Mutating a nanobody against an Arthrobacter Hpt domain-containing protein

The target, an Hpt domain-containing protein from Arthrobacter: MQQPILDRAAFSRLVTNLGSFERAASAVSDFTFRLDERILLIEHTVDGSDDHAWRSAVQGLRTAAATAGAGRIAATAAMLLEPGARDAHTARGLIDQLRSDGRVFTLAHSALREELAFASELTSRRRP

The starting binder, a nanobody: EVQLVESGGGLVQAGGSLRLSCVASGITLGDIPVAWYRQPPGNERDWVATISSKGTNYADSVKGRFTVSRDNAKNTLYLQMNSLEPEDTATYYCWDYLLRIWGQGTLVTVSS

Folding the sequences together gives this model.
Amino acid sequence: MQQPILDRAAFSRLVTNLGSFERAASAVSDFTFRLDERILLIEHTVDGSDDHAWRSAVQGLRTAAATAGAGRIAATAAMLLEPGARDAHTARGLIDQLRSDGRVFTLAHSALREELAFASELTSRRRP
Amino acid sequence: EVQLVESGGGLVQAGGSLRLSCVASGITLGDIPVAWYRQPPGNERDWVATISSKGTNYADSVKGRFTVSRDNAKNTLYLQMNSLEPEDTATYYCWDYLLRIWGQGTLVTVSS
């Protein structure tokens, strides 16, 4: 079964570990801000001769994504670490999926924030 | 793991009072909006009250009789129910908007 784009349980653990929703949301924003940079590093190392640099780049993304609650991105990164996945054609397909899922994750997290903001706003309004 | 556990339900006479508790474990409730819902026998779940960092809101049928509150030190949500009516008979659930999870529920029976 496909991993969720946004893993709510993982994000909830981040809230607990950082002590507030706002701190967790900031950490997720940092993740999404740096995502393109991480993907470019993976892309640049796929054709190189340094297998350690490649694996380090992918493992870094996998760990950051898992922490941020980006479950599908973390799963795709795990697939890039499998034997044979570094093949240029296979790796390119997975890298393209990382980019697409990055956009979807950003929207999903924004929707979660809006949902919570809406619930909170209902408690602040005086009904006519 | 992550759980919401309601307690405090029971049998009470009309006009009486009860306080329900919802203890969260594995998550800090803090500034996350959390709600009480209730499910009367044979009916759908109805919204009762929500608490957030911005305040509280109540269903019209319980305004003035029910009060929702939160104790962050105990990671617990409360529902104080006063002037209970037989129509308040239901299983009461707490709801976490972040995780979208329910507790197991606690049964409140209000006899006439």

The site spans two helical stretches of the target, Arg8 to Phe21 and Leu112 to Ser120, and the loop from Glu121 to Pro128. Numbering is sequential along each chain, without an antibody scheme. All structures and outcomes here are computed, not measured in a lab. Each step mutates the template, the best binder so far.

Step 1 is S52Y+T56Q, in CDR2. Ser52 hydrogen-bonds to the target's Ser120 backbone and Thr123, while Thr56 pairs backbones with Thr123. The mutant is predicted to be strongly affinity-reducing. No reliable pose emerges, perhaps because tyrosine is too bulky for serine's place.

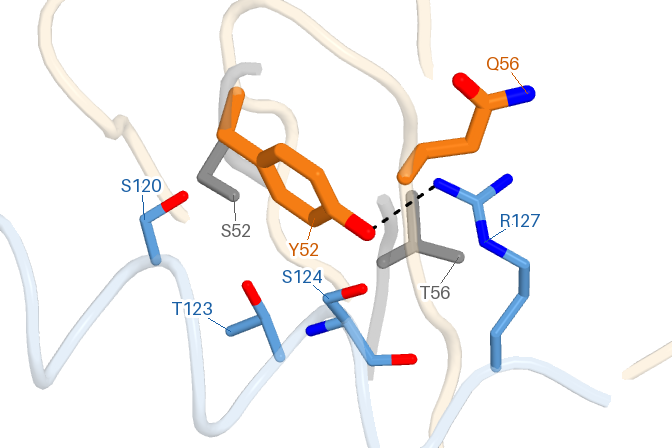
S52Y+T56Q near target Ser120 and Thr123, with old side chains gray, new ones orange and target residues blue. Here and below, any dashes link polar atoms that lie close in one sampled model; a bond that most other predictions lack is treated as absent in the text.

Step 2 is P33F+R100E. In CDR1, Pro33 rests on target Leu116 and Ala119; in CDR3, Arg100 forms a salt bridge with target Glu115 and lies against the like-charged Arg8. Predicted binding falls far below the template's, and the pose is uncertain. Glutamate may repel Glu115, or phenylalanine may crowd the helix.

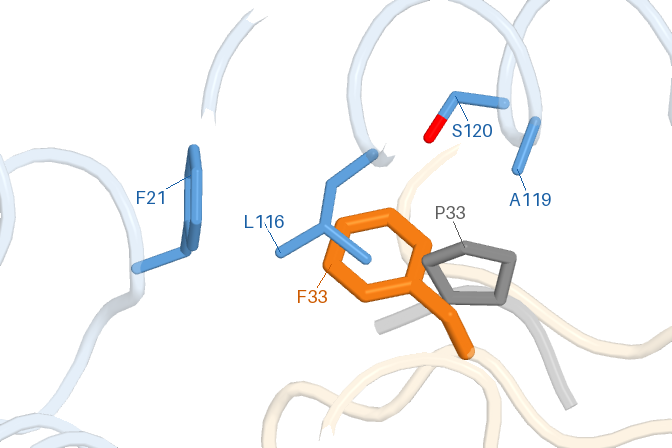
P33F near target Leu116 and Ala119.

Step 3, P33A+Y97K, changes Pro33 along with CDR3's Tyr97, which packs against target Ala119. This variant is predicted to bind far less tightly. The model cannot place it reliably, possibly because both rings covering Ala119 are gone.

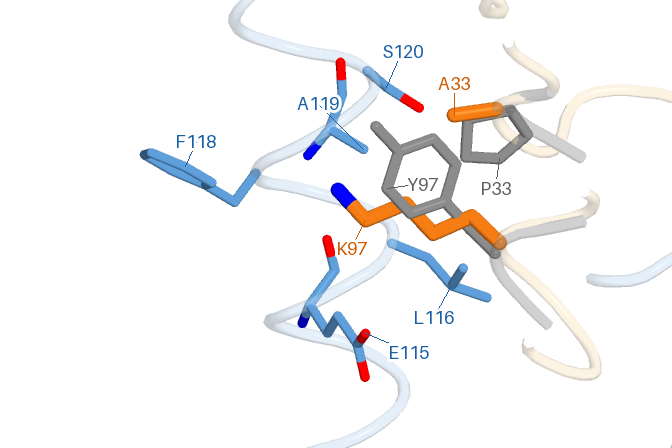
P33A+Y97K laid onto the earlier pose, near target Leu116 and Ala119.

Step 4 is T50Q+Y58D, in CDR2. Thr50 packs against target Thr123, and Tyr58 grazes target Arg127. The interface is predicted to become stronger, and this becomes the template. Gln50 hydrogen-bonds to the target's Ala119 backbone, while Asp58 makes no lasting contact. Glutamine's longer reach is a plausible cause, though neither mutation is tested alone.

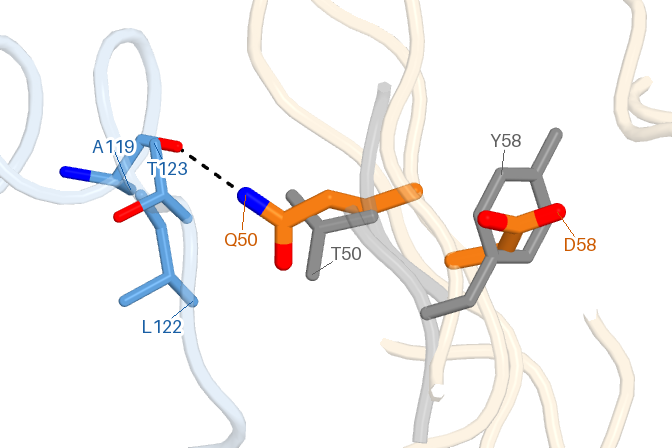
T50Q+Y58D with target Ala119, Leu122 and Thr123.

Step 5, K54N+Y97Q, replaces Tyr97 on target Ala119 and CDR2's Lys54, which touches target Ser120 and forms a salt bridge with Glu121. The change impairs predicted binding. Asn54 loses touch with the target, Gln97 packs on target Leu116 instead, and binder Leu99 leaves target Ala9. Losing either the charge or the ring could be responsible.

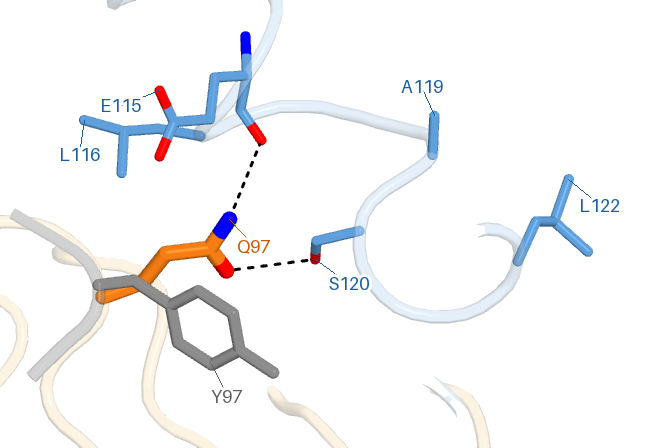
Y97Q near target Leu116 and Ala119.

Step 6 is I32R+L98S. CDR1's Ile32 has no stable contact, whereas CDR3's Leu98 nestles among target Phe11, Ser12, Leu112 and Leu116, its backbone bonded to Arg8. The prediction classes this mutant as strongly affinity-reducing, with no dependable pose. Serine probably leaves that largely hydrophobic pocket unfilled, and the arginine may add to the cost.

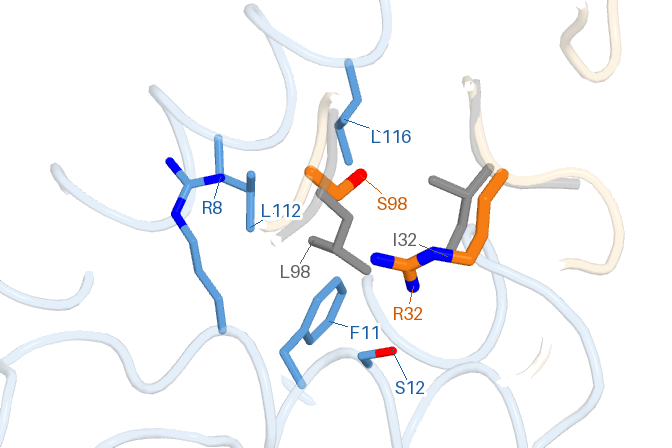
I32R+L98S laid onto the earlier pose, with target Phe11, Leu112 and Leu116.

Step 7, T28S+R100V, alters CDR1's Thr28, which packs against and hydrogen-bonds to target Thr16, and Arg100, the partner of target Glu115. Computed binding is sharply down, and no pose is convincing. Serine keeps a hydroxyl while valine cannot form a salt bridge, making R100V the likelier cause.

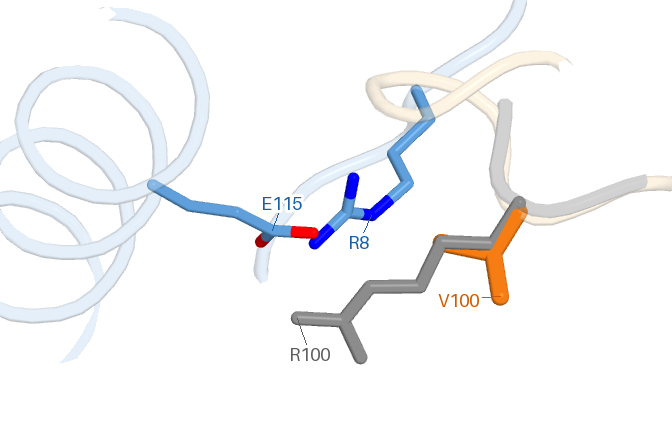
R100V laid onto the earlier pose, beside target Arg8 and Glu115.

Step 8, L98D+R100N, changes both the leucine in the target's Phe11 pocket and the arginine at its Glu115. The variant is expected to bind much less tightly, and its placement is unreliable. Burying a carboxylate is probably costly, and asparagine offers Glu115 no countercharge.

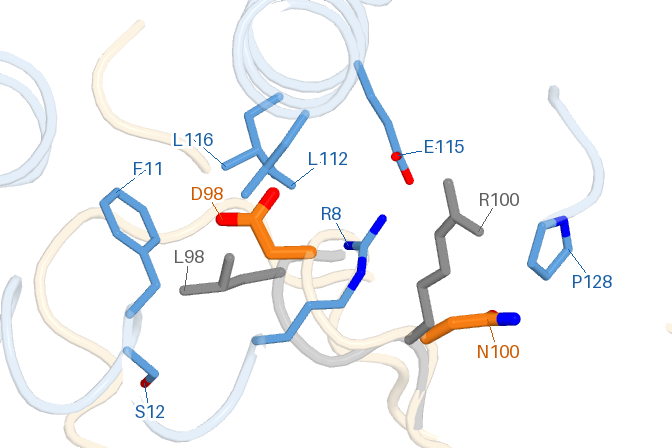
L98D+R100N laid onto the earlier pose, with target Phe11, Leu112 and Glu115.

Step 9 is S52D+L99R. Ser52 bonds to the target's Ser120 backbone, and CDR3's Leu99 lies across target Arg8, Ala9 and Ser12. The modelled interface becomes much weaker. The pose shifts: Asp52 only brushes Ser120, Arg99 hydrogen-bonds to Ser12, and binder Lys54 loses its salt bridge. Fresh contacts with target Val15 and Ser20 do not compensate. Aspartate is normally unable to donate a hydrogen bond, which may explain part of the loss.

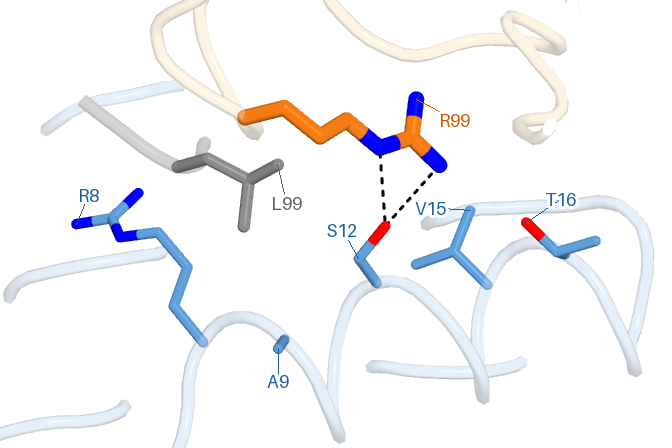
L99R near target Arg8, Ala9 and Ser12.

Step 10 is I32L, at a CDR1 residue with no lasting target contact. Swapped into the template, it boosts predicted binding and is kept. Leu32 packs against target Val15 and Phe21, and binder Asn57 gains packing on target Leu122, although Lys54's salt bridge disappears. Leucine branches farther from the backbone than isoleucine, which probably suits this hydrophobic patch.

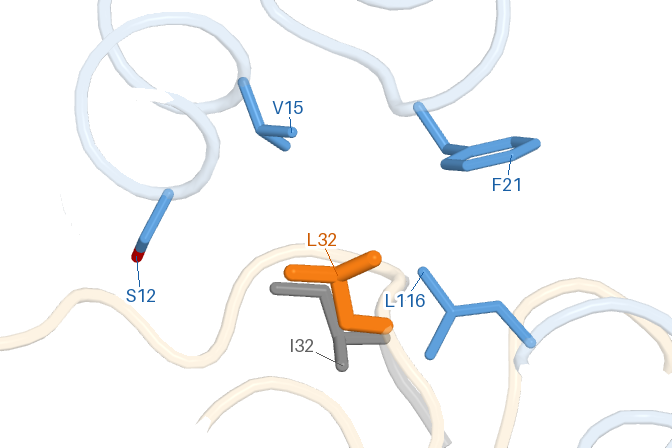
I32L with target Val15 and Phe21.

Step 11, A59W+L98K, changes CDR2's Ala59, which has no regular contact, and Leu98 in the target's pocket. The mutant is computed to be strongly affinity-reducing and has no trustworthy pose. Lysine likely suits the pocket poorly, though tryptophan's bulk could also interfere.

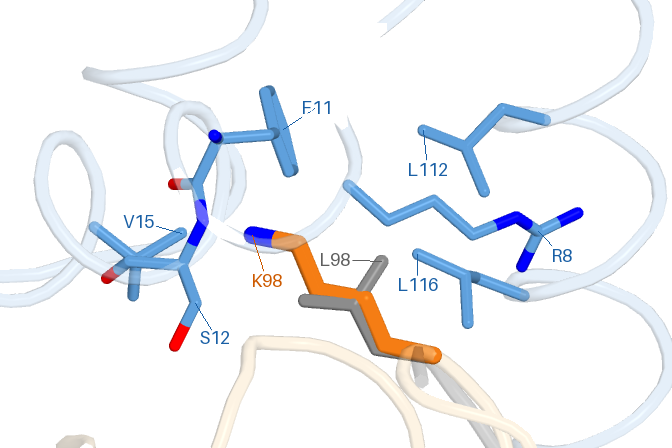
L98K laid onto the earlier pose, among target Phe11, Leu112 and Leu116.

Step 12, L32V, shortens the side chain lying on target Val15 and Phe21. Predicted binding is down against the template. Val32 just skims Val15 and no longer meets Phe21, while binder Thr28 gains a backbone hydrogen bond to target Thr16. Valine seems too short for the patch.

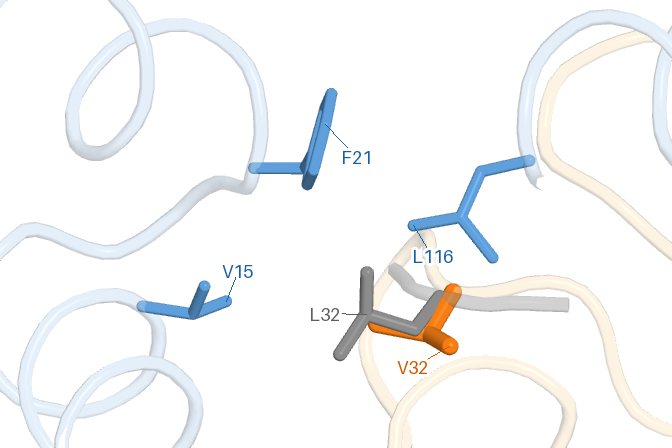
L32V with target Val15 and Phe21.

Step 13 is L32I+R100Q, changing Leu32 on that same patch and Arg100 at target Arg8 and Glu115. This variant is predicted to bind less tightly than the template. Ile32 touches Phe21 but not Val15, and Gln100 holds Glu115 by a hydrogen bond. The pose moves, and binder Tyr37 and Trp102 leave target Pro128. Since L32I undoes step 10, glutamine's own cost is unclear.

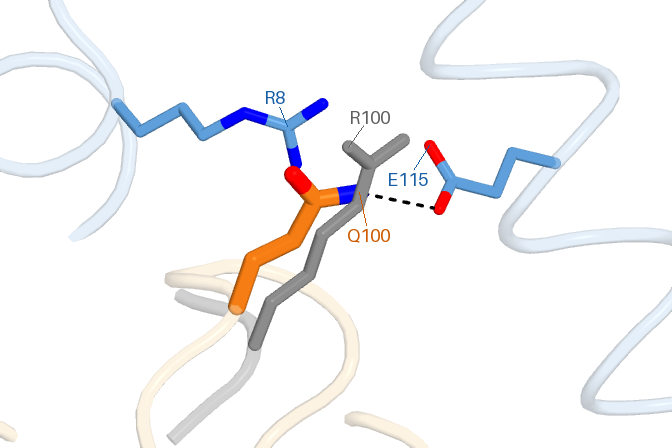
R100Q with target Arg8 and Glu115.

Step 14, S52T, adds a methyl group to the serine bonded to the target's Ser120 backbone. The interface is predicted to weaken. Thr52 still packs on Ser120, but the hydrogen bond is gone, suggesting that the methyl keeps the hydroxyl from lining up.

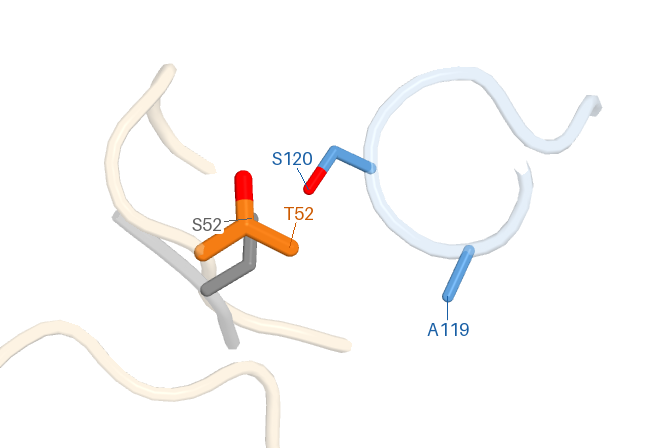
S52T beside target Ala119 and Ser120.

Step 15 is D58H+R100F. Asp58 has no lasting contact, while Arg100 pairs with target Glu115. The change severely impairs predicted binding and leaves the pose in doubt. Phenylalanine offers Glu115 neither a charge nor a conventional hydrogen bond, a likely reason, though histidine may contribute.

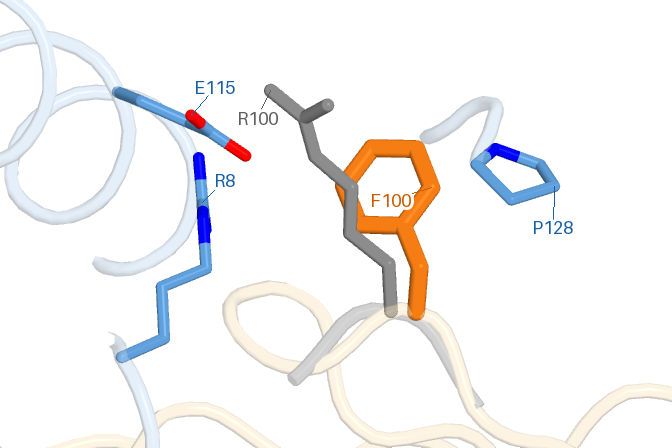
R100F laid onto the earlier pose, near target Arg8 and Glu115.

Step 16 is I27L+N57S. CDR1's Ile27 grazes target Ser12; CDR2's Asn57 packs on target Leu122 and bonds to the Thr123 backbone. The mutant is predicted to be affinity-enhancing and becomes the template. Leu27 still only grazes Ser12, Ser57 keeps the hydrogen bond, and Leu32 loses target Val15. In the binder's framework, Tyr37 gains a bond to the target's Arg127 backbone and Trp47 packs on Thr123. The smaller serine may let the target's loop settle closer, but the two mutations cannot be separated.

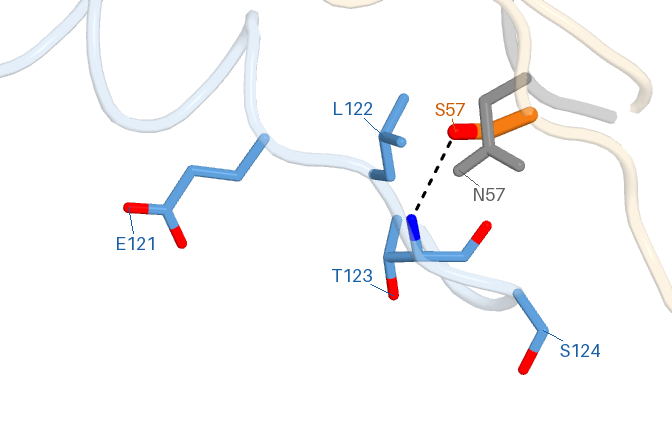
N57S with target Leu122 and Thr123.

Step 17, G30N+Y97N, changes CDR1's Gly30, which has no stable contact, and Tyr97 on target Ala119. Modelled binding drops far below the template's. Asn30 brushes target Gly19, and Asn97 still touches Ala119 while bonding through its backbone to target Arg8. Binder Tyr37 loses its Arg127 bond, and Lys54 leaves target Leu122. Losing the ring or glycine's flexibility may matter, but the contacts do not clearly explain so large a drop.

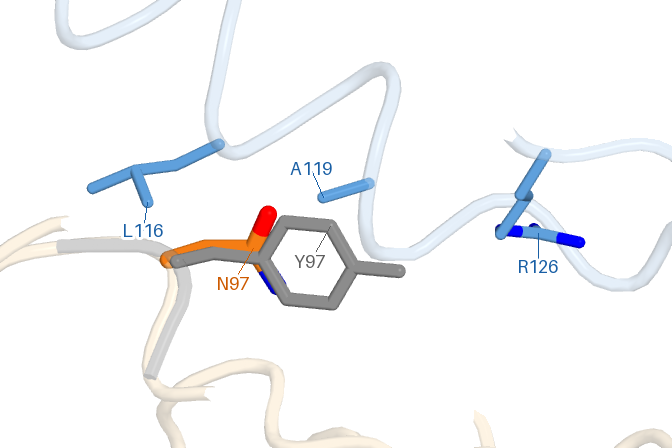
Y97N near target Leu116 and Ala119.

Step 18 is V34Q+S53N, at CDR1 and CDR2 positions without regular target contacts. The variant is expected to bind about as tightly as the template, which stays unchanged. Gln34 remains out of contact, and Asn53 skims target Ser120. Binder Tyr37, Trp47 and Ser57 each lose a contact with the target's loop, so the contacts do not explain the even result.

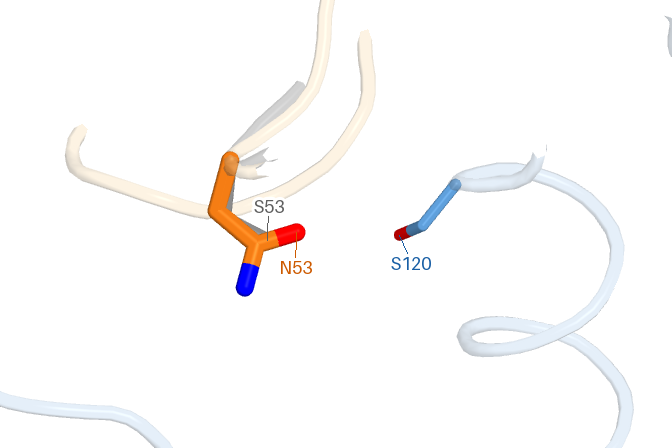
S53N beside target Ser120.

The best design carries I27L+I32L+T50Q+N57S+Y58D. It has a confidently modelled interface and is predicted to bind far better than the starting nanobody.

Its sequence: EVQLVESGGGLVQAGGSLRLSCVASGLTLGDLPVAWYRQPPGNERDWVAQISSKGTSDADSVKGRFTVSRDNAKNTLYLQMNSLEPEDTATYYCWDYLLRIWGQGTLVTVSS

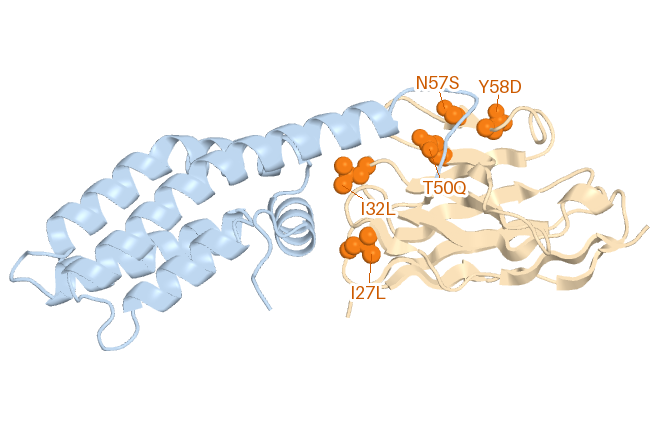
The final complex, with the target pale blue, the binder pale orange and side chains that differ from the start as orange spheres.

On the target's helices, the predictions favor hydrophobic cover: binder Leu32 on Phe21, Leu98 among Phe11, Leu112 and Leu116, Leu99 across Arg8, Ala9 and Ser12, and Pro33 and Tyr97 over Ala119. Polar contacts flank this cover, with binder Thr28 at Thr16 and Arg100 at Glu115. Along the target's backbone, they favor neutral hydrogen-bonding side chains of suitable length: Gln50 for Ala119, Ser52 for Ser120 and Ser57 for Thr123, with framework Tyr37 and Trp47 supporting the loop beyond.

The predictions argue against valine or isoleucine at binder position 32 and even the modest enlargement of Ser52 to threonine. They also disfavor polar or charged residues at 98 and replacing Pro33, Tyr97, Leu99 or Arg100, though that evidence comes only from paired mutations.